# Recognizing a helical face and a strand edge on ZapA

A site made of both helix and strand poses two chemical problems at once. Side chains projecting from the helices call for a partner of complementary shape, while an open strand edge offers backbone hydrogen bonds that form only with the proper alignment. The cell division protein ZapA from Oscillospiraceae presents such a site, here to a minibinder of 63 residues.

Target sequence: MNRIKIILAGKEYTIQTEESVSYVKQLAESLDAKIEEFMQQNDALSMTSASMLVALGLMDDCIKAASDKDNLRKQVIDYLEEATRSRTEITELKKEIESLKQKNAMLEMKLMTFEQKEPDNGGTYGE

Starting design: MTLLEAVEPFIDPDSPRDRRFARRMREALEAGDEEGFALVLLEFAFSLAGIDIEIIGPDEEEQ

Modelled complex:
């Protein structure tokens, strides 16, 4: 548990967290910048109100990012399923090709045997 | 539209953690504590991003 002092719009706050000190200070600097940006755009806006606007923006960003992540996750799952089906099909086709090659070789041997028994078989008959 | 109504879609009613955030926010509004509400709201926003923090204001510091 880390206790980290930060400054938001000139006011000191303490953050308690298990996150690293350097990470939290970067978050605080980013948060302070967003709050000050809102206050600069509307000088009647209090720090409290600016903070609420920043928080709502962050929440909206999280929902959009989560939706994008879910869409990407779904696309990855769909791709992996398609790749698996394709790999399975390739494997089965390779087995069928090998089976057909063996059958062709067997039939070719039978043909050579038949041609040896039939005297008009060209190459071997070459007489 | 109230701030609580704006936050409601983000609260998972099946999450005890989210319900606690909602309760803290409601309590702050009932007490008229706008700064307290803003701090809880920020904590909740970070919670949605998977970052667990607690923000302690100057008025809530142990002396």
């Amino acid at each position: 548990m880390n206790r980290i002092k930060i400054i938001l719009a000139g006011k000191e706050y303490t953050i308690q967290t298990e996150e690293s000190v350097s990470y939290v200070k970067q978050l605080a600097e980013s948060l302070d910048a967003k709050i000050e940006e809102f206050m600069q755009q509307n000088d009647a806006l209090s720090m409290t109100s600016a903070s609420m606007l920043v928080a709502l923006g962050l929440m909206d960003d999280c929902i959009k990012a989560a939706s994008d992540k879910d869409n990407l996750r779904k696309q990855v799952i769909d791709y992996l399923e398609e790749a698996t089906r394709s790999r399975t099909e390739i494997t089965e086709l390779k087995k069928e090709i090998e089976s057909l090659k063996q059958k062709n070789a067997m039939l070719e041997m039978k043909l050579m045997t038949f041609e040896q028994k039939e005297p008009d078989n060209g190459g071997t008959y070459g007489e | 539209m109230t701030l609580l109504e704006a936050v409601e879609p983000f609260i998972d009613p099946d999450s005890p953690r989210d319900r606690r955030f909602a309760r803290r926010m409601r309590e702050a509004l009932e007490a008229g504590d706008e700064e307290g509400f803003a701090l809880v709201l920020l904590e909740f926003a970070f919670s949605l991003a998977g970052i667990d923090i607690e923000i302690i204001g100057p008025d809530e510091e142990e002396q």

The binder's first and third helices lie against a largely nonpolar surface around target M52, A55 and M59, and its short strand pairs with target T14 and Q16. Binder E35 forms a salt bridge with target K11 and a hydrogen bond to target Y13.

Every structure and outcome below is a prediction model's reading of the interface, with nothing measured in a laboratory. Each step mutates the working design, the best one so far, and mutations are carried forward only where stated.

## 1. L41->F/E54->W

Binder L41, in the third helix, touches target M52, A55 and M59, while binder E54 pairs its backbone with target Q16. Making both aromatic is strongly disfavored by the calculation. The binder is no longer placed with confidence. Crowding is a plausible cause, but neither mutation can be singled out.

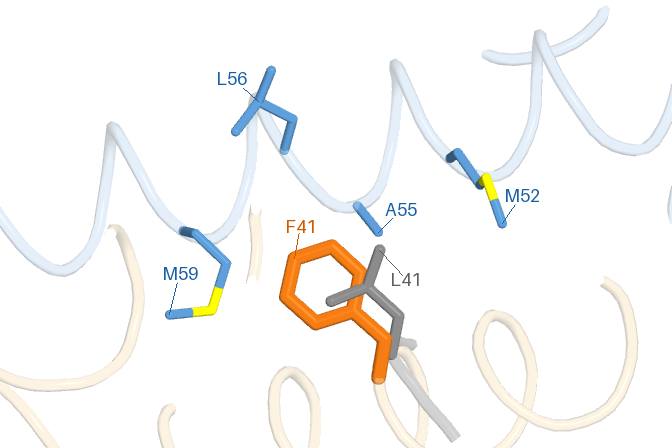
L41->F beside target M52, A55, L56 and M59, with the old side chain gray, the new one orange and target residues blue. In every panel, a dashed line is a polar contact in that particular model; the text follows the consensus of the predictions, so the two can differ.

## 2. E54->Q

The strand residue that pairs with target Q16 exchanges its carboxylate for an amide. Predicted binding is essentially unchanged. Q54 keeps the backbone hydrogen bond, which suggests that the charge contributes little.

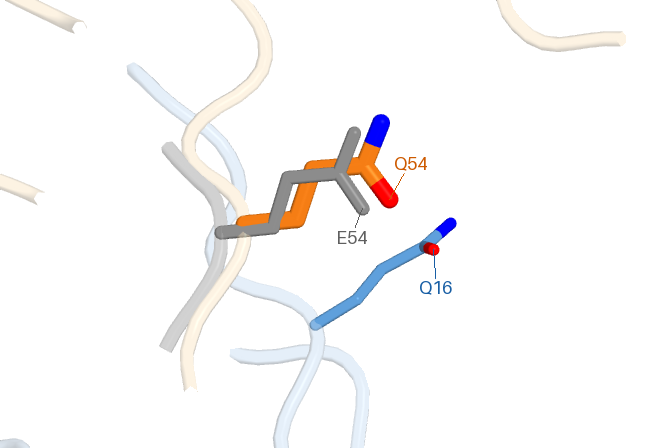
E54->Q beside target Q16.

## 3. L42->F/A45->L

In the third helix, L42 rests against target L31 and A55, and A45 against target A55 and M59. With both enlarged, the design ranks far worse. No reliable pose emerges, perhaps because the helices meet too closely to admit the combined bulk.

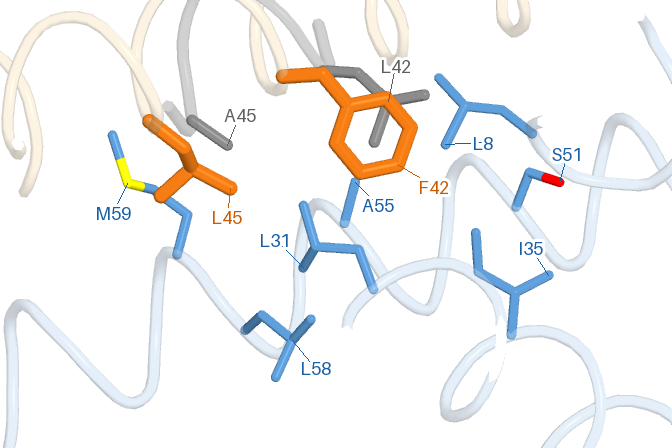
L42->F/A45->L among target residues including L31, A55, L58 and M59.

## 4. D52->P

Binder D52, in the loop before the strand, makes a backbone hydrogen bond to target T17. The modelled interface deteriorates with proline, and the pose becomes uncertain. Proline lacks an amide hydrogen and restricts backbone angles, either of which could disturb the approach to the strand.

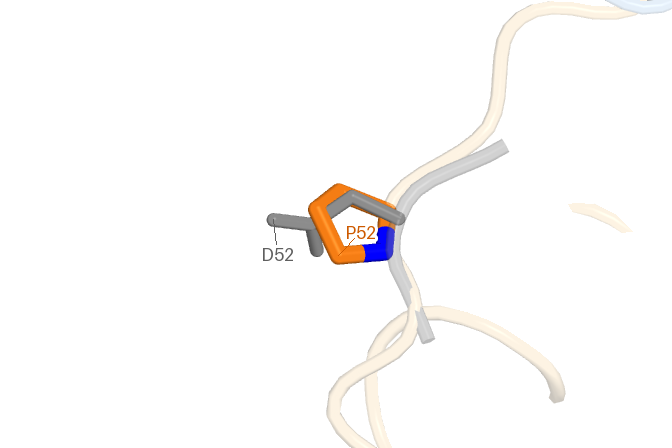
D52->P, with no target residue near enough to be drawn.

## 5. F44->M/I53->M

Binder F44 meets target M59 from the third helix, and loop residue I53 meets target I15 and T17. The double mutant ranks about level with the working design. M44 still reaches target M59, but M53 retains only target I15, and binder V7 loses target M59. Flexible nonpolar chains seem to be adequate substitutes, with no net advantage.

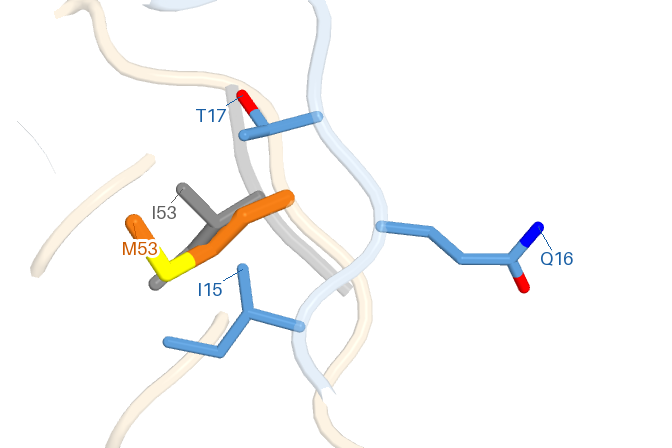
I53->M beside target I15, Q16 and T17.

## 6. L48->W

Near the end of the third helix, L48 lies against target M59 and C62. Tryptophan brings a predicted loss. Without a dependable pose its contacts cannot be read, though the rigid indole may be too large for this position.

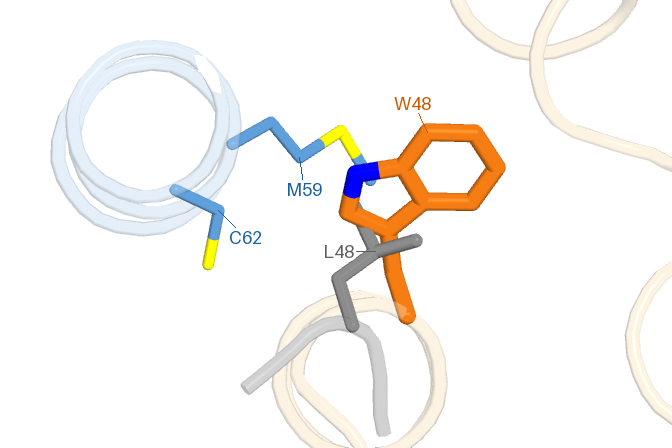
L48->W beside target M59 and C62.

## 7. I53->L/G57->P

These mutations flank the binder's strand, where I53 contacts target I15 and T17 and G57 only grazes target Y13. Predicted binding is improved, and both enter the working design.

L53 keeps only target I15, while P57 now rests on target Y13. Proline offers a nonpolar ring to the aromatic side chain and may also steady a loop that glycine leaves mobile. That is an attractive explanation, although the leucine's share cannot be separated.

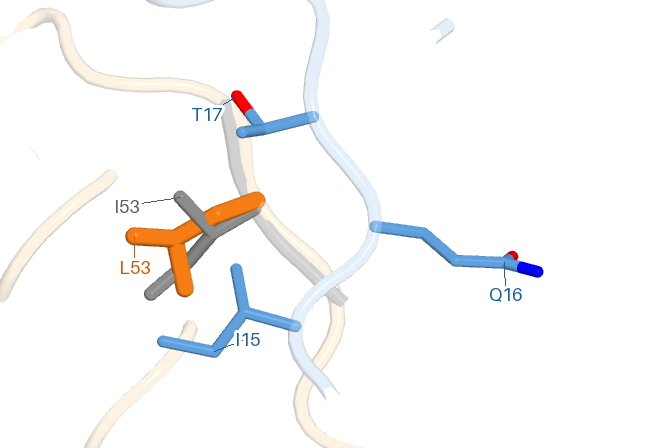
I53->L beside target I15, Q16 and T17.

## 8. L41->A/L48->M

Both binder leucines touch target M59, with L41 also meeting target M52 and A55, and L48 meeting target C62. The result is a large predicted gain, and the pair is carried forward.

A41 touches only target M52, while M48 keeps the leucine's partners and adds target I63. Elsewhere, binder A6 gains target L56, binder A45 trades target A55 for L58, and binder L3 and A38 draw away from target M52. A smaller residue at 41 and a more pliant one at 48 may let the helices settle differently. This fits the losses with aromatics in steps 1 and 6, but neither mutation is tested alone.

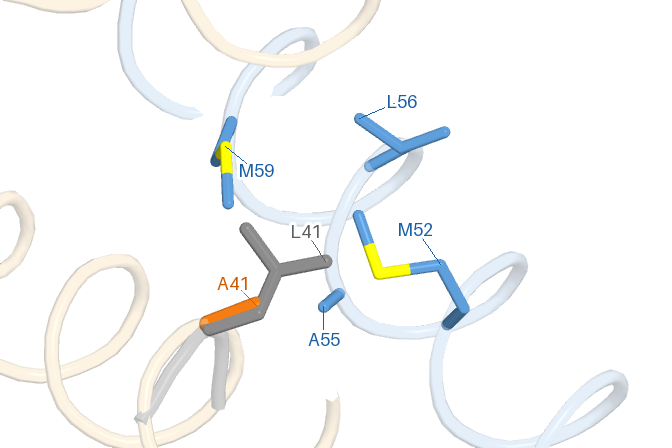
L41->A beside target M52, A55, L56 and M59.

## 9. L53->F

Binder L53, which touches target I15, becomes aromatic. Predicted binding is sharply reduced. Yet F53 reaches both target I15 and T17, binder I51 gains target L27, and binder E61 forms a hydrogen bond to target T14. These contacts do not explain the loss. Since isoleucine, methionine and leucine are all accommodated, the ring's shape may be the difficulty.

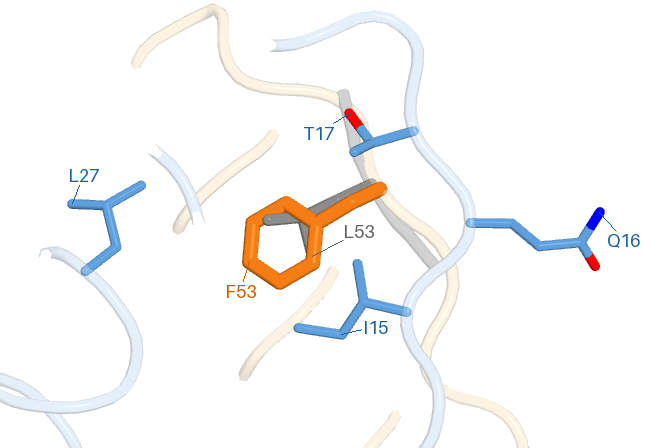
L53->F beside target I15, Q16, T17 and L27.

## 10. L3->M

In the first helix, L3 now makes only glancing contact with target M52. Methionine is favored by the calculation and joins the working design. M3 restores the packing against target M52 lost in step 8, probably because its longer, unbranched chain spans the gap. Here the gain belongs to a single mutation.

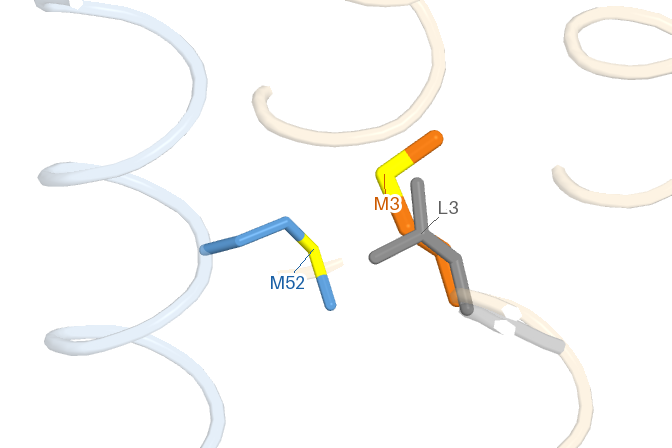
L3->M beside target M52.

## 11. D59->G/E62->P

Neither of these acidic residues in the binder's tail has a lasting target contact. Replacing them leaves the ranking much the same. P62 does reach target R3, but a contact from a presumably mobile tail may be worth little.

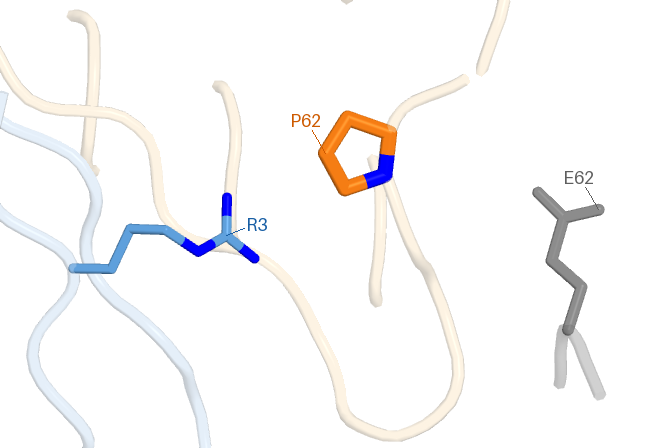
E62->P beside target R3, with the old binder laid onto the new pose.

## 12. A6->L/E54->Q

Binder A6 touches target L56 from the first helix, and E54 pairs with target Q16. The calculation shows no clear preference. Both new residues keep these partners, and binder P58 gains target E12. Position 6 appears to have room for leucine without rewarding it.

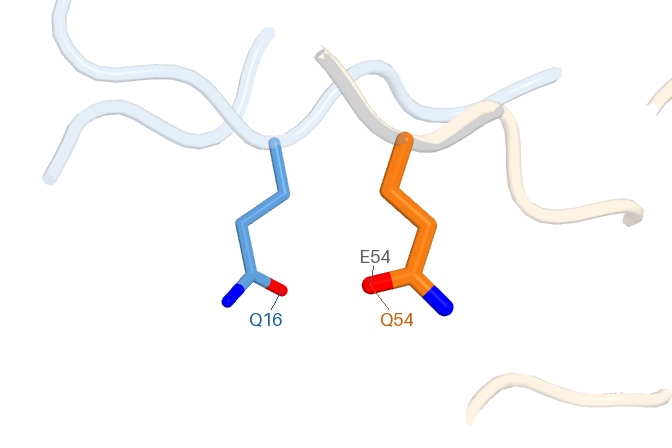
E54->Q beside target Q16.

## 13. E54->Q

Glutamine alone now replaces the glutamate opposite target Q16. The modelled interface holds steady. The backbone bond persists and binder I51 picks up target L27. As in step 2, the main chain seems to do the work at this position.

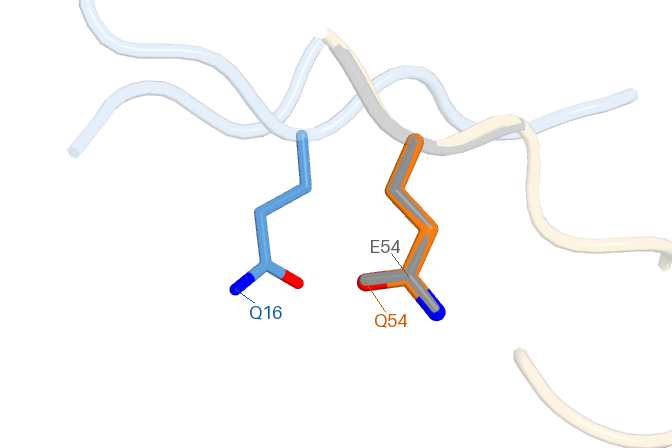
E54->Q and the neighboring target residue Q16.

## 14. F44->W

The phenyl ring lying against target M59 gives way to an indole. The modelled interface deteriorates markedly. W44 still meets target M59, while binder A38 gains target T48 and binder I51 gains target L27, so no lost contact accounts for the result. With methionine tolerated in step 5, a size limit is a reasonable inference.

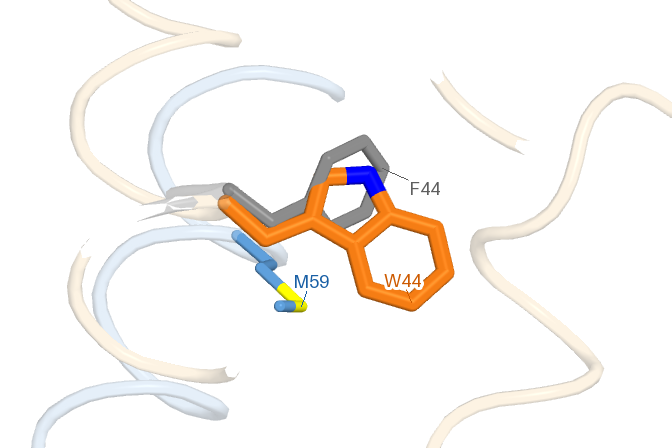
F44->W beside target M59.

## 15. E34->D

Binder E34, early in the third helix, just brushes target T48. Shortening it produces neither a clear predicted gain nor a loss. D34 remains equally marginal and binder P58 gains target E12, consistent with a mild change at the rim of the site.

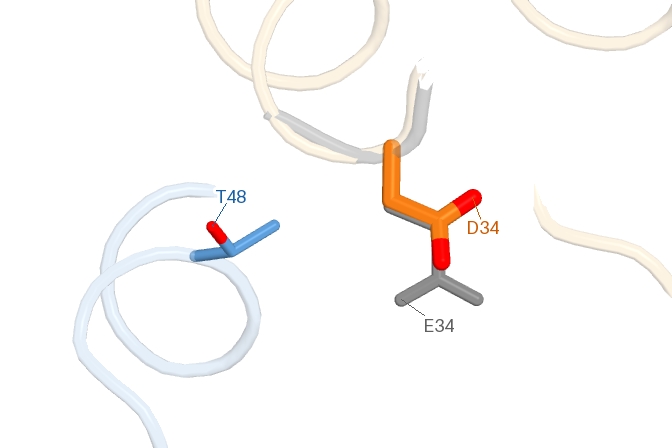
E34->D beside target T48.

## 16. E5->D/A49->M

E5 in the binder's first helix has no regular partner, and A49 in the third scarcely reaches target C62. Predicted binding stays about the same. D5 remains free of the target, whereas M49 lies against target L58 and C62. The cost of ordering a long side chain may offset the added packing.

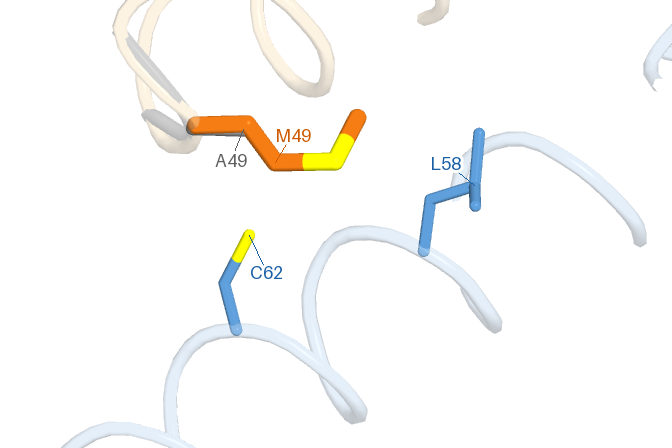
A49->M beside target L58 and C62.

## 17. A38->G

In the working design, binder A38 is again in contact with target M52. Removing its methyl group causes a large predicted loss. G38 has no stable contact, and binder A41 also loses target M52. New contacts from binder V7, E34 and P58 to target M52, T48 and E12, respectively, do not compensate. Glycine probably leaves a cavity and may also weaken the third helix.

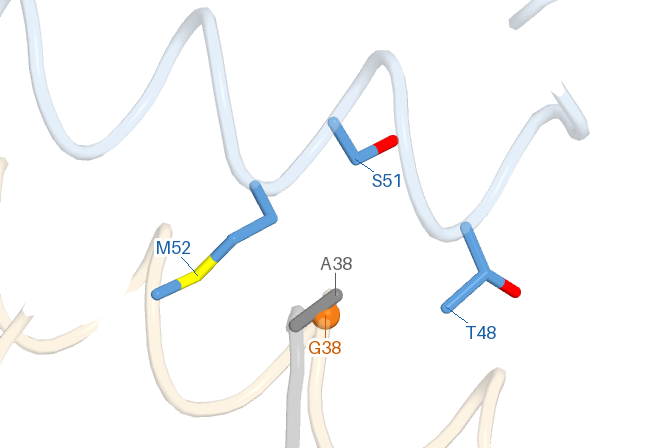
A38->G beside target T48, S51 and M52.

## 18. E43->G

Binder E43 belongs to the same helix and has no persistent target contact. The glycine variant ranks about the same, and G43 likewise stays clear of the target. This suggests that the loss in step 17 owes more to local packing than to any general intolerance of glycine in this helix.

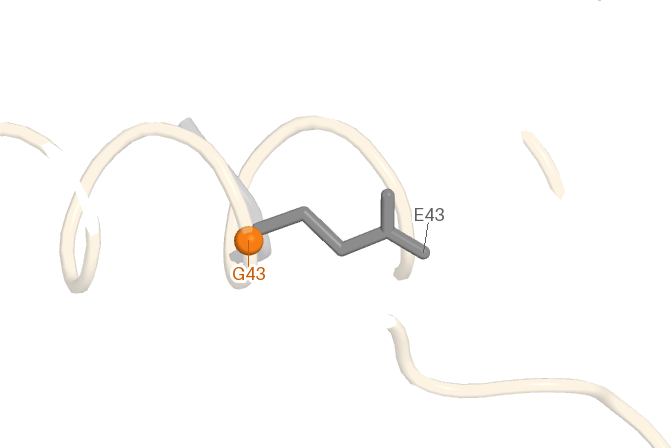
E43->G, with no target residue near enough to be drawn.

## 19. F10->L/I56->L

F10, in the first helix, covers target M59, D60 and I63. Strand residue I56 pairs its backbone with target T14 and leans on target T14 and Q16. Leucine at both positions is heavily disfavored by the calculation.

L10 no longer reaches target D60, and although L56 keeps its contacts, binder P57 loses target Y13. The cause could be the missing aromatic surface, the loss of a β-branched residue suited to a strand, or both.

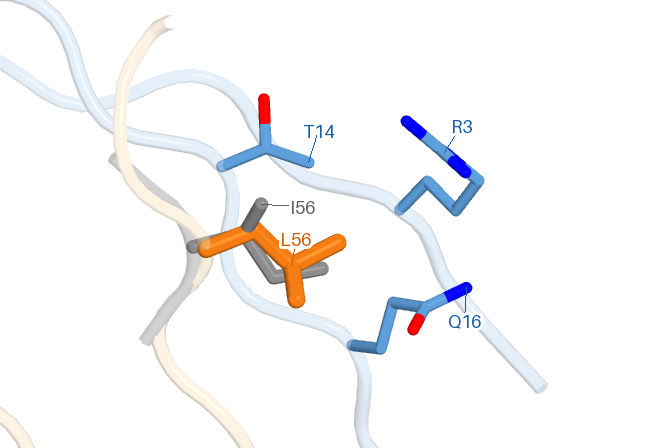
I56->L beside target R3, T14 and Q16.

## What the site asks of a binder

The best design is the one reached in step 10. It carries L3->M/L41->A/L48->M/I53->L/G57->P, ranks far better than the start, and has a confidently predicted interface.

Final design: MTMLEAVEPFIDPDSPRDRRFARRMREALEAGDEEGFALVALEFAFSMAGIDLEIIPPDEEEQ

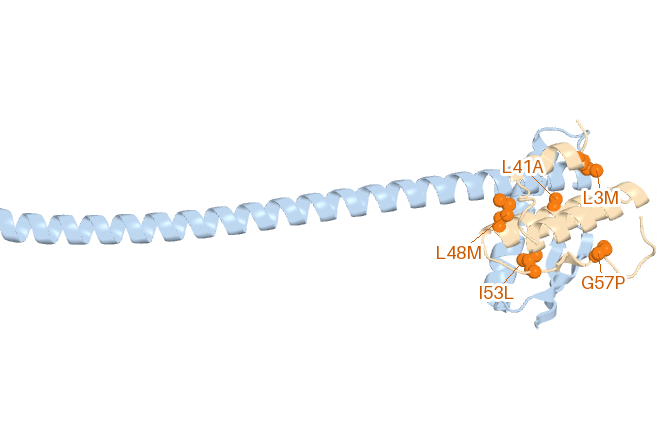
The final complex, with the target pale blue, the binder pale orange and side chains that differ from the start as orange spheres.

On the helical face, the predictions favor nonpolar side chains of closely matched size. Target M52 is met by binder F37, the small A38 and A41, and the longer M3. Target M59 is surrounded by binder V7, F10, F44, A45 and a flexible M48, while binder L42 and F46 cover target L31.

Along the strand, the favored design keeps backbone hydrogen bonds from binder positions 52, 54 and 56, with an aliphatic residue at 53 and isoleucine at 56. Glutamate and glutamine serve equally at 54. Binder L39, I55, P57 and P58 gather around target Y13, and binder E35 supplies polar links to target K11 and Y13.

The predictions argue against tryptophan at binder positions 44 and 48, phenylalanine at 53, proline at 52 and glycine at 38. They also disfavor the pairs L41->F/E54->W, L42->F/A45->L and F10->L/I56->L. Extra contacts at the rim or tail bring little, and the computed preference is for a close fit in the core with the strand pairing intact.